# Mutating a nanobody against a fungal thioesterase domain protein

The target is a thioesterase domain-containing protein from fungi, and the binder is a nanobody, numbered sequentially along its chain. All structures and binding effects here come from computation rather than experiment.

Target sequence: MPRLVFLVQNRLGSVHGGLLATVVDMGGSLALASKGLFATGVSTDINISYISGAKQNEIISVDARCDKLGKTLAFTSVEMTCNGKLVALGRHNKFVAQAYSHPENEIGKK

Starting nanobody: QVQLQESGGGLVQAGGSLRLSCAASGSNVSGAYMGWYRQAPGKQREFVAISHQGLDMYAGSVKGRFTISRDNAKNTVYLQMNSLEPEDTAVYYCNVRTPYGDYWGQGTQVTVSA

A model of the two together, with the target as the first chain:
């Protein structure tokens, strides 16, 4: 399964729910970009399970996966860990039907 | 609506440094996702780094060597690239994502010679 692992550095105070939501939002979009879908699709669902906290300046490792890329809908999963501990789990689904025709997208071009 | 101008690319020897800049015009982008992708010849465009509201996100291959930063007063995002390797050779694209759309620069070439 295609997946993207990346690192998040939080320069703000304590890790809060909005920060984790941002990571799930971006992680899902980046997982789709790893398959060549770089242009805007719109989110249909973002779901986050908050497992444990992380402190300021800790590095969060993000594992984002494209679980399915269909013609109309895309489904992604995001796992966040810090120092080996699970911080959050996310799901990010997008409506992608119109994105395939966007000139910046590479899917199907090579 | 948003126009992006990259600068700072060039030729550098391995181990060297470059600083890329991307100036946004047309709209205030302080709340947007701003960042960098790159595309090497024959490869798919890949994520490098993105900054949003105090969060900096890095591809694993560049973490520790590249630093993204923003100057919101100038609507500008920077990529400081240190310890450059030949594998970093690519066209680097600035990207801004807003609620109104995704915007891309024309790209700036970075070439790292052995």
């Amino acid at each position: 399964m295609p997946r993207l692992v990346f690192l998040v550095q939080n320069r703000l105070g304590s890790v809060h729910g909005g920060l984790l939501a941002t990571v799930v939002d971006m992680g899902g979009s980046l997982a789709l970009a790893s398959k060549g879908l770089f242009a805007t699709g719109v989110s249909t669902d973002i779901n986050i399970s908050y497992i444990s906290g992380a402190k300021q300046n800790e590095i969060i490792s993000v594992d984002a996966r494209c679980d399915k890329l269909g013609k109309t809908l895309a489904f992604t999963s995001v796992e966040m860990t810090c120092n080996g501990k699970l911080v959050a789990l996310g799901r990010h689904n997008k409506f992608v039907a119109q994105a395939y025709s966007h000139p910046e997208n590479e899917i199907g071009k090579k | 609506q948003v126009q992006l101008q990259e600068s700072g690319g060039g030729l550098v020897q391995a181990g060297g440094s470059l600083r890329l800049s991307c100036a946004a015009s047309g709209s205030n982008v302080s709340g947007a996702y701003m960042g960098w992708y790159r595309q090497a010849p024959g490869k798919q465009r890949e994520f490098v780094a993105i900054s949003h509201q105090g969060l900096d996100m890095y591809a694993g291959s560049v973490k520790g060597r590249f630093t993204i930063s923003r100057d919101n007063a100038k609507n500008t995002v920077y990529l400081q690239m240190n310890s450059l390797e030949p594998e970093d050779t690519a066209v680097y694209y600035c990207n801004v994502r807003t609620p109104y759309g995704d915007y891309w620069g024309q790209g700036t070439q970075v070439t790292v010679s052995a």

The nanobody's CDR2 loop runs alongside a target strand, its backbone hydrogen-bonding to target Leu7, Gln9 and Arg11. Its Leu55 and Met57 lie between that strand and the helix bearing target Leu19, Thr22 and Met26. CDR1 and CDR3 also reach this helix, while the framework covers target Phe6, Leu30 and Phe38.

Each mutant is made from, and compared with, the best design so far, called the incumbent. Mutations are always in the nanobody, and the residues they touch are the target's.

## Mutant 1

Tyr33 to Ile in CDR1 accompanies Leu55 to Phe and Tyr58 to Arg in CDR2. Tyr33 touches Thr22 and Met26 and hydrogen-bonds to Asp25, Leu55 touches Asn10, Leu19 and Thr22, and Tyr58 pairs with the Leu7 backbone. For this mutant, predicted affinity stays about level, so the incumbent stands.

Phe55 keeps leucine's partners, Arg58 adds a hydrogen bond to Gln9, and Ile33 retains only Met26. Gains and losses may cancel.

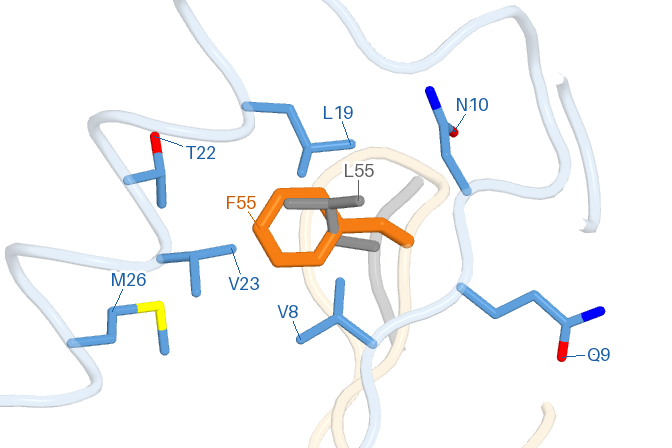
Leu55 to Phe near target Asn10, Leu19 and Thr22, with the old side chain gray, the new orange and target residues blue. Dashes in these pictures mark polar contacts in a single prediction; the discussion ignores those that don't recur across predictions.

## Mutant 2

CDR2 takes Gly54 to Val, Asp56 to Tyr and Met57 to Tyr. Gly54 bonds to the Arg11 backbone, Asp56 forms a salt bridge with Arg11, and Met57 contacts Phe6, Val8 and Met26. According to the structural model, the set increases binding, and it becomes the incumbent.

Val54 trades its backbone bond for contact with Asn10 and Leu19, Tyr56 lies against Arg11, and Tyr57 additionally reaches Val23. Better nonpolar packing probably outweighs the lost polar bonds, though no single mutation can be credited.

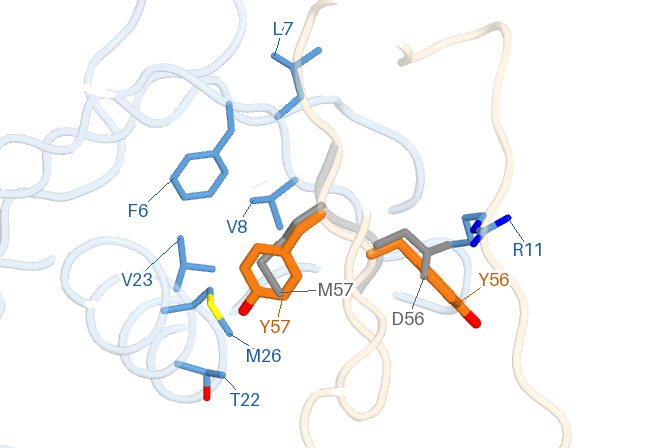
Met57 to Tyr and Asp56 to Tyr near target Phe6, Val8, Arg11 and Val23.

## Mutant 3

His52 to Tyr and Tyr57 to Met join Arg97 to Trp in CDR3. His52 grazes Thr22, Tyr57 sits between strand and helix, and Arg97 hydrogen-bonds to Ser29 near the like-charged Lys94. These mutations are expected to lower affinity.

Tyr52 and Trp97 rest against Thr22 and Ser29 respectively, but Met57 misses Val23. Losing that ring is one possible cause.

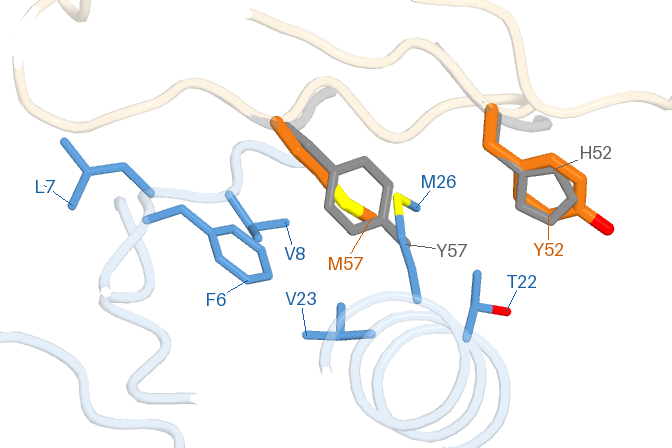
Tyr57 to Met and His52 to Tyr near target Val8, Thr22 and Val23.

## Mutant 4

Tyr33 to Phe removes the hydroxyl from a residue that bonds to Asp25 and touches Met26. The mutant shows essentially unchanged predicted binding and is not kept.

Phe33 contacts Thr22 and Met26, suggesting that the Asp25 bond is dispensable.

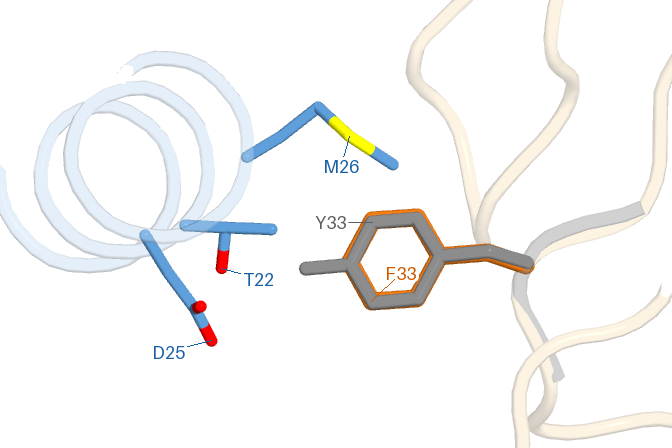
Tyr33 to Phe beside target Thr22, Asp25 and Met26.

## Mutant 5

Tyr33 to Gln replaces the ring beside Asp25 and Met26 with a flexible amide. Computed affinity holds roughly steady, and the incumbent remains.

Gln33 still touches Met26, so this position apparently needs no aromatic ring.

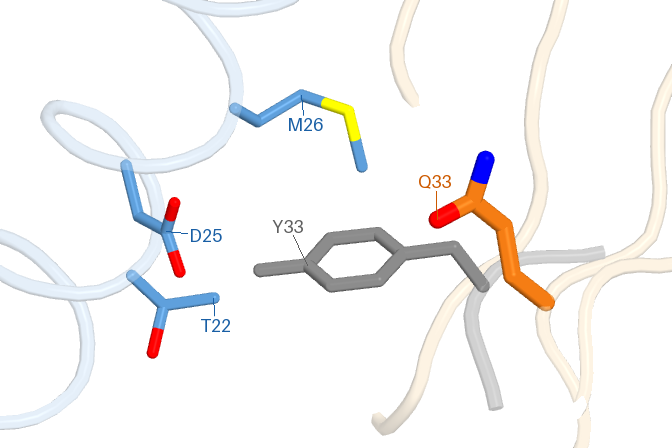
Tyr33 to Gln beside target Asp25 and Met26.

## Mutant 6

Tyr57 to Leu shortens the side chain contacting Phe6, Val8, Val23 and Met26. In the model, this decreases binding.

Leu57 falls short of Val23, and nanobody Val54 loses target Asn10. Leucine is hydrophobic but probably fills the space less well.

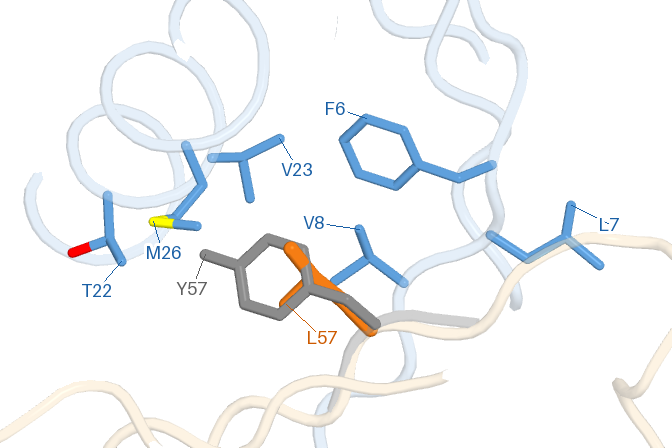
Tyr57 to Leu among target Phe6, Val8, Val23 and Met26.

## Mutant 7

Leu55 to Ile and Tyr57 to Arg alter neighbors that share Val8 and reach Leu19 and Met26 respectively. The pair is expected to lower affinity sharply.

No reliable bound arrangement emerges. Burying arginine's charge among nonpolar residues is a likely cause, although isoleucine's different branching may contribute.

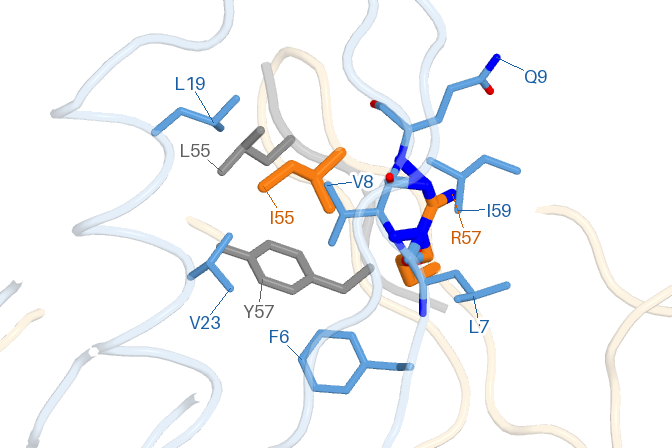
Tyr57 to Arg and Leu55 to Ile near target Phe6, Val8 and Leu19.

## Mutant 8

Leu55 to Ser and Tyr56 to Phe come with Asp102 to Ile in CDR3. Leu55 contacts Val8, Asn10, Leu19 and Thr22, Tyr56 meets Arg11, and Asp102 touches Ala39. The mutant shows reduced predicted binding.

Phe56 and Ile102 keep their partners, whereas Ser55 only skims Gln9, Asn10 and Leu19. The vacated space is the likeliest cost.

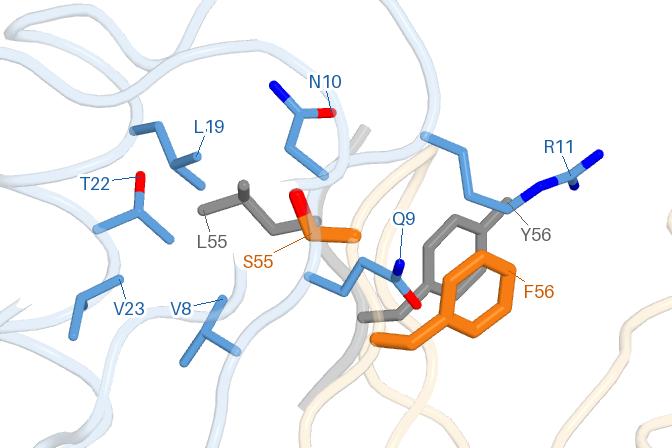
Leu55 to Ser and Tyr56 to Phe near target Asn10, Arg11 and Leu19.

## Mutant 9

Tyr57 to Met alone restores the starting residue among Phe6, Val8, Val23 and Met26. Predicted affinity falls relative to the incumbent.

Like leucine, methionine misses Val23. This isolates a benefit from Tyr57, probably because its broad ring fits the hollow better.

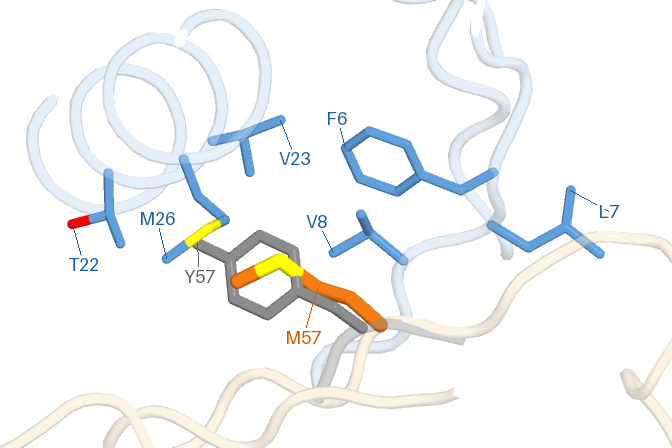
Tyr57 to Met among target Phe6, Val8, Val23 and Met26.

## Mutant 10

Val54 to Leu and Leu55 to Arg change residues that both touch Asn10 and Leu19. According to the model, binding decreases greatly.

Leu54 shifts to Leu12 and bonds to the Arg11 backbone. Arg55 hydrogen-bonds to Asn10 but loses Val8 and Thr22, suggesting that a charged side chain poorly replaces nonpolar packing here.

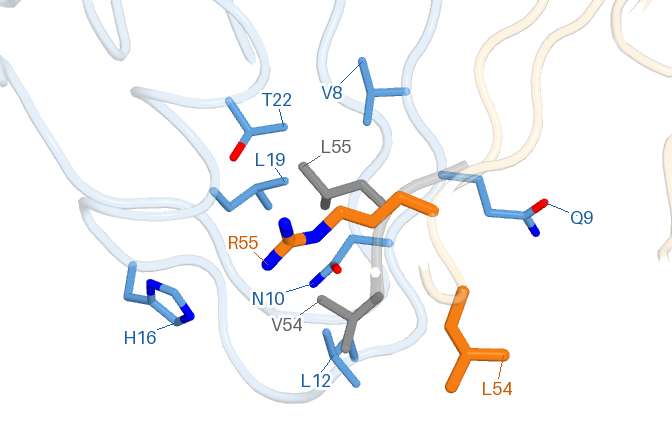
Leu55 to Arg and Val54 to Leu near target Asn10, Leu12 and Leu19.

## Mutant 11

Tyr56 to Asp, Tyr57 to Leu and Asp102 to Asn replace residues touching Arg11, the hydrophobic hollow and Ala39, respectively. Together they are expected to weaken binding.

Asp56 keeps the backbone bond to Gln9 without recovering its salt bridge, and Asn102 meets Phe38. Leu57 again misses Val23, and that mutation alone could explain the decline.

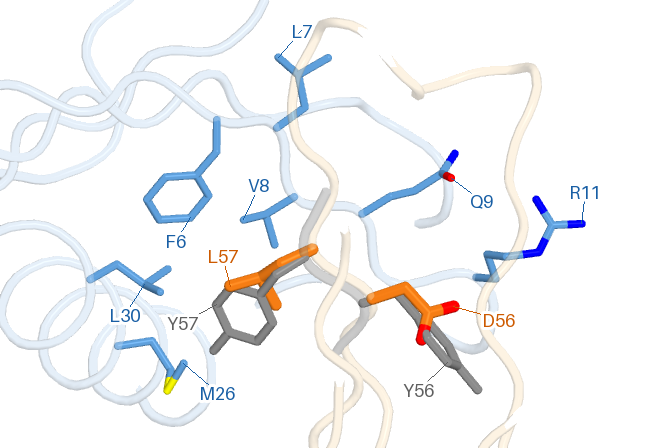
Tyr57 to Leu and Tyr56 to Asp near target Val8, Gln9 and Arg11.

## Mutant 12

CDR2 takes Ile50 to Met, Val54 to Glu and Leu55 to Trp. Ile50 touches Met26, while the others share Asn10 and Leu19. The mutant binds less well in the prediction.

Met50 retains Met26, Glu54 moves to Leu12, and Trp55 loses Val8 and Thr22. Tryptophan may be too bulky, and glutamate too polar, for this patch.

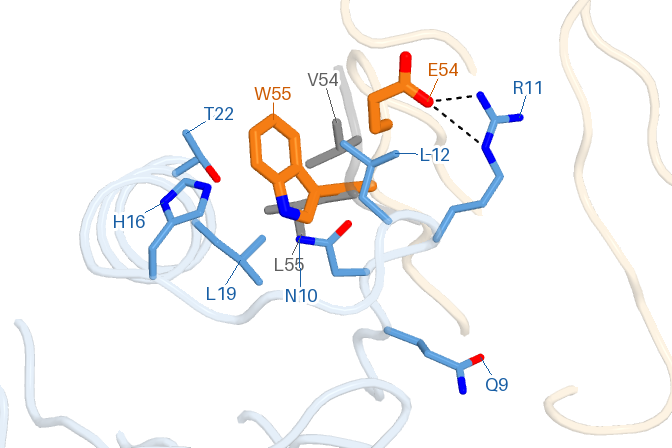
Leu55 to Trp and Val54 to Glu near target Asn10, Leu12 and Leu19.

## Mutant 13

Tyr58 to Ile changes a residue that pairs with the Leu7 backbone and hydrogen-bonds to Arg11. Predicted affinity rises, making this the incumbent.

Ile58 gives up Arg11 but keeps the backbone bond and adds packing against Leu7. Beta-branched residues favor strand conformations, so isoleucine may also steady the pairing.

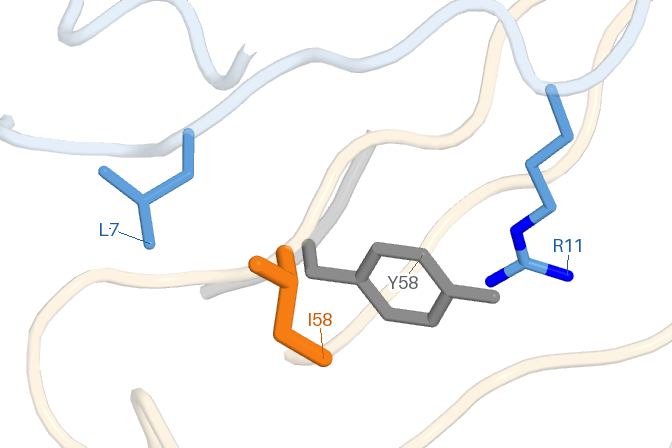
Tyr58 to Ile beside target Leu7 and Arg11.

## Mutant 14

Asp102 to His removes a negative charge that now lies near Glu104. The model leaves binding about the same, and Asp102 stays.

His102 merely brushes Phe38. Any repulsion relieved at this edge seems to matter little.

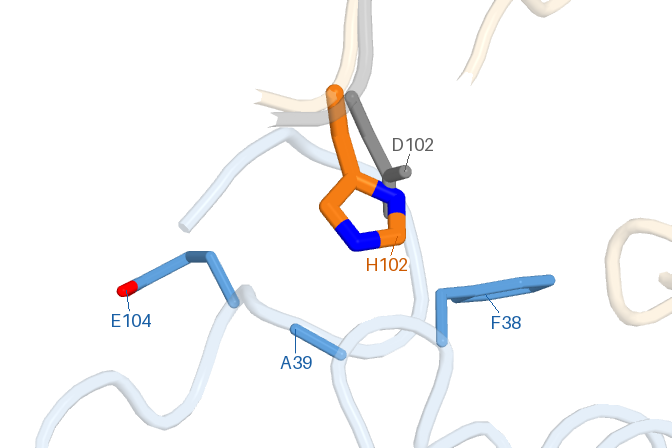
Asp102 to His near target Phe38, Ala39 and Glu104.

## Mutant 15

Tyr57 to Arg, Ile58 to Val and Asp102 to Ser come together. Tyr57 now contacts Phe6, Val8 and Met26, Ile58 lies against Leu7, and Asp102 neighbors Glu104. Affinity is expected to drop steeply.

The model cannot place this mutant with confidence. Arg57, shared with mutant 7, is the main suspect, though it is never tested alone.

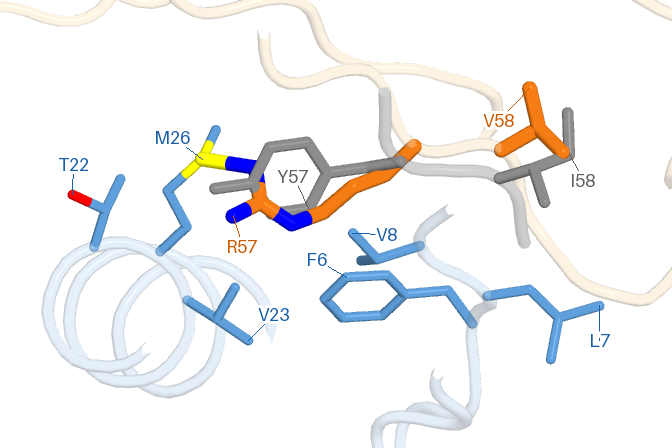
Tyr57 to Arg and Ile58 to Val near target Phe6, Leu7 and Val8.

## Mutant 16

Ile50 to Pro and Leu55 to Gln replace residues touching Met26 and Leu30, and Val8, Asn10, Leu19 and Thr22, respectively. The mutant shows greatly reduced predicted binding.

Its position on the target is uncertain, so contacts offer no explanation. Proline may distort the nanobody's strand, and glutamine may suit the nonpolar patch poorly.

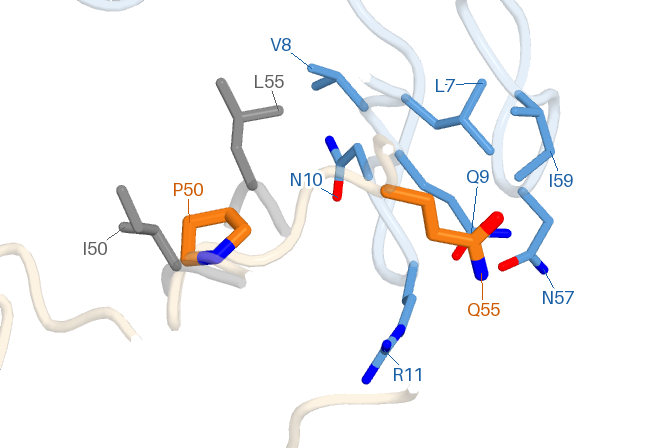
Leu55 to Gln and Ile50 to Pro, laid onto the incumbent's pose near target Val8, Gln9 and Asn10.

## Mutant 17

Tyr33 to Arg accompanies Ala59 to Ile in CDR2. Tyr33 touches Met26, and Ala59 lies just within reach of Val5 and Phe6. Computed affinity rises, and this mutant becomes the incumbent.

Arg33 keeps Met26, while Ile59 reaches Leu4. Given the earlier tolerance at position 33, the extended hydrophobic contact is the likelier benefit, but neither mutation is isolated.

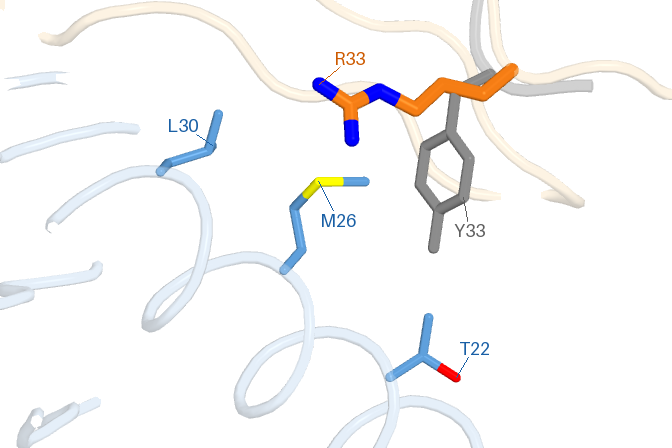
Tyr33 to Arg near target Thr22, Met26 and Leu30.

## Mutant 18

Arg33 to Gln and Tyr57 to Trp alter residues that both touch Met26, with Tyr57 also meeting Phe6 and Val8. According to the model, binding decreases markedly.

Gln33 retains Met26, and Trp57 adds Val23, Gly27 and Leu30. However, nanobody Ile50 loses target Met26, and nanobody Phe47 and Ile59 lose target Leu4. The larger ring probably crowds out its neighbors' packing, though losing Arg33 may contribute.

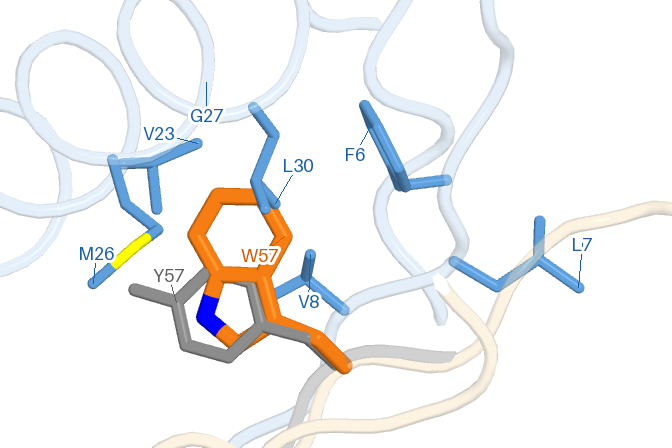
Tyr57 to Trp among target Phe6, Val23, Gly27 and Leu30.

## The final design

Mutant 17 is the best overall, with a confidently modelled interface and far better predicted binding than the start. It carries Tyr33 to Arg, Gly54 to Val, Asp56 to Tyr, Met57 to Tyr, Tyr58 to Ile and Ala59 to Ile.

Final nanobody: QVQLQESGGGLVQAGGSLRLSCAASGSNVSGARMGWYRQAPGKQREFVAISHQVLYYIIGSVKGRFTISRDNAKNTVYLQMNSLEPEDTAVYYCNVRTPYGDYWGQGTQVTVSA

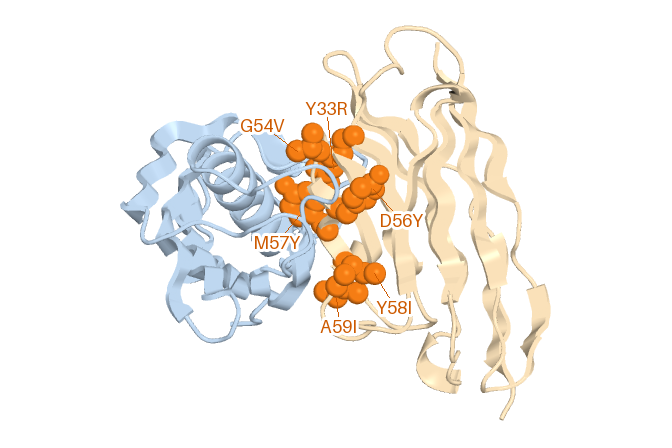
The final complex, with the target pale blue, the nanobody pale orange and side chains that differ from the start as orange spheres.

## What the target wants

The predictions favor a CDR2 whose backbone pairs with the target's strand at Leu7 and Gln9 while well-fitted hydrophobic side chains fill the space beside the helix. Nanobody position 57 does best with tyrosine against target Phe6, Val8 and Met26. Position 55 suits leucine, and perhaps phenylalanine, against target Leu19 and Thr22, and position 58 favors isoleucine against target Leu7. Nanobody Val54, Tyr56 and Ile59 extend this packing, although their gains come only in combinations. Positions 33 and 102 appear permissive.

The predictions disfavor shrinking position 57 to leucine or methionine. With less certainty, because other mutations accompany them, they also disfavor arginine or tryptophan there, small, polar or oversized residues at 55, and proline at 50.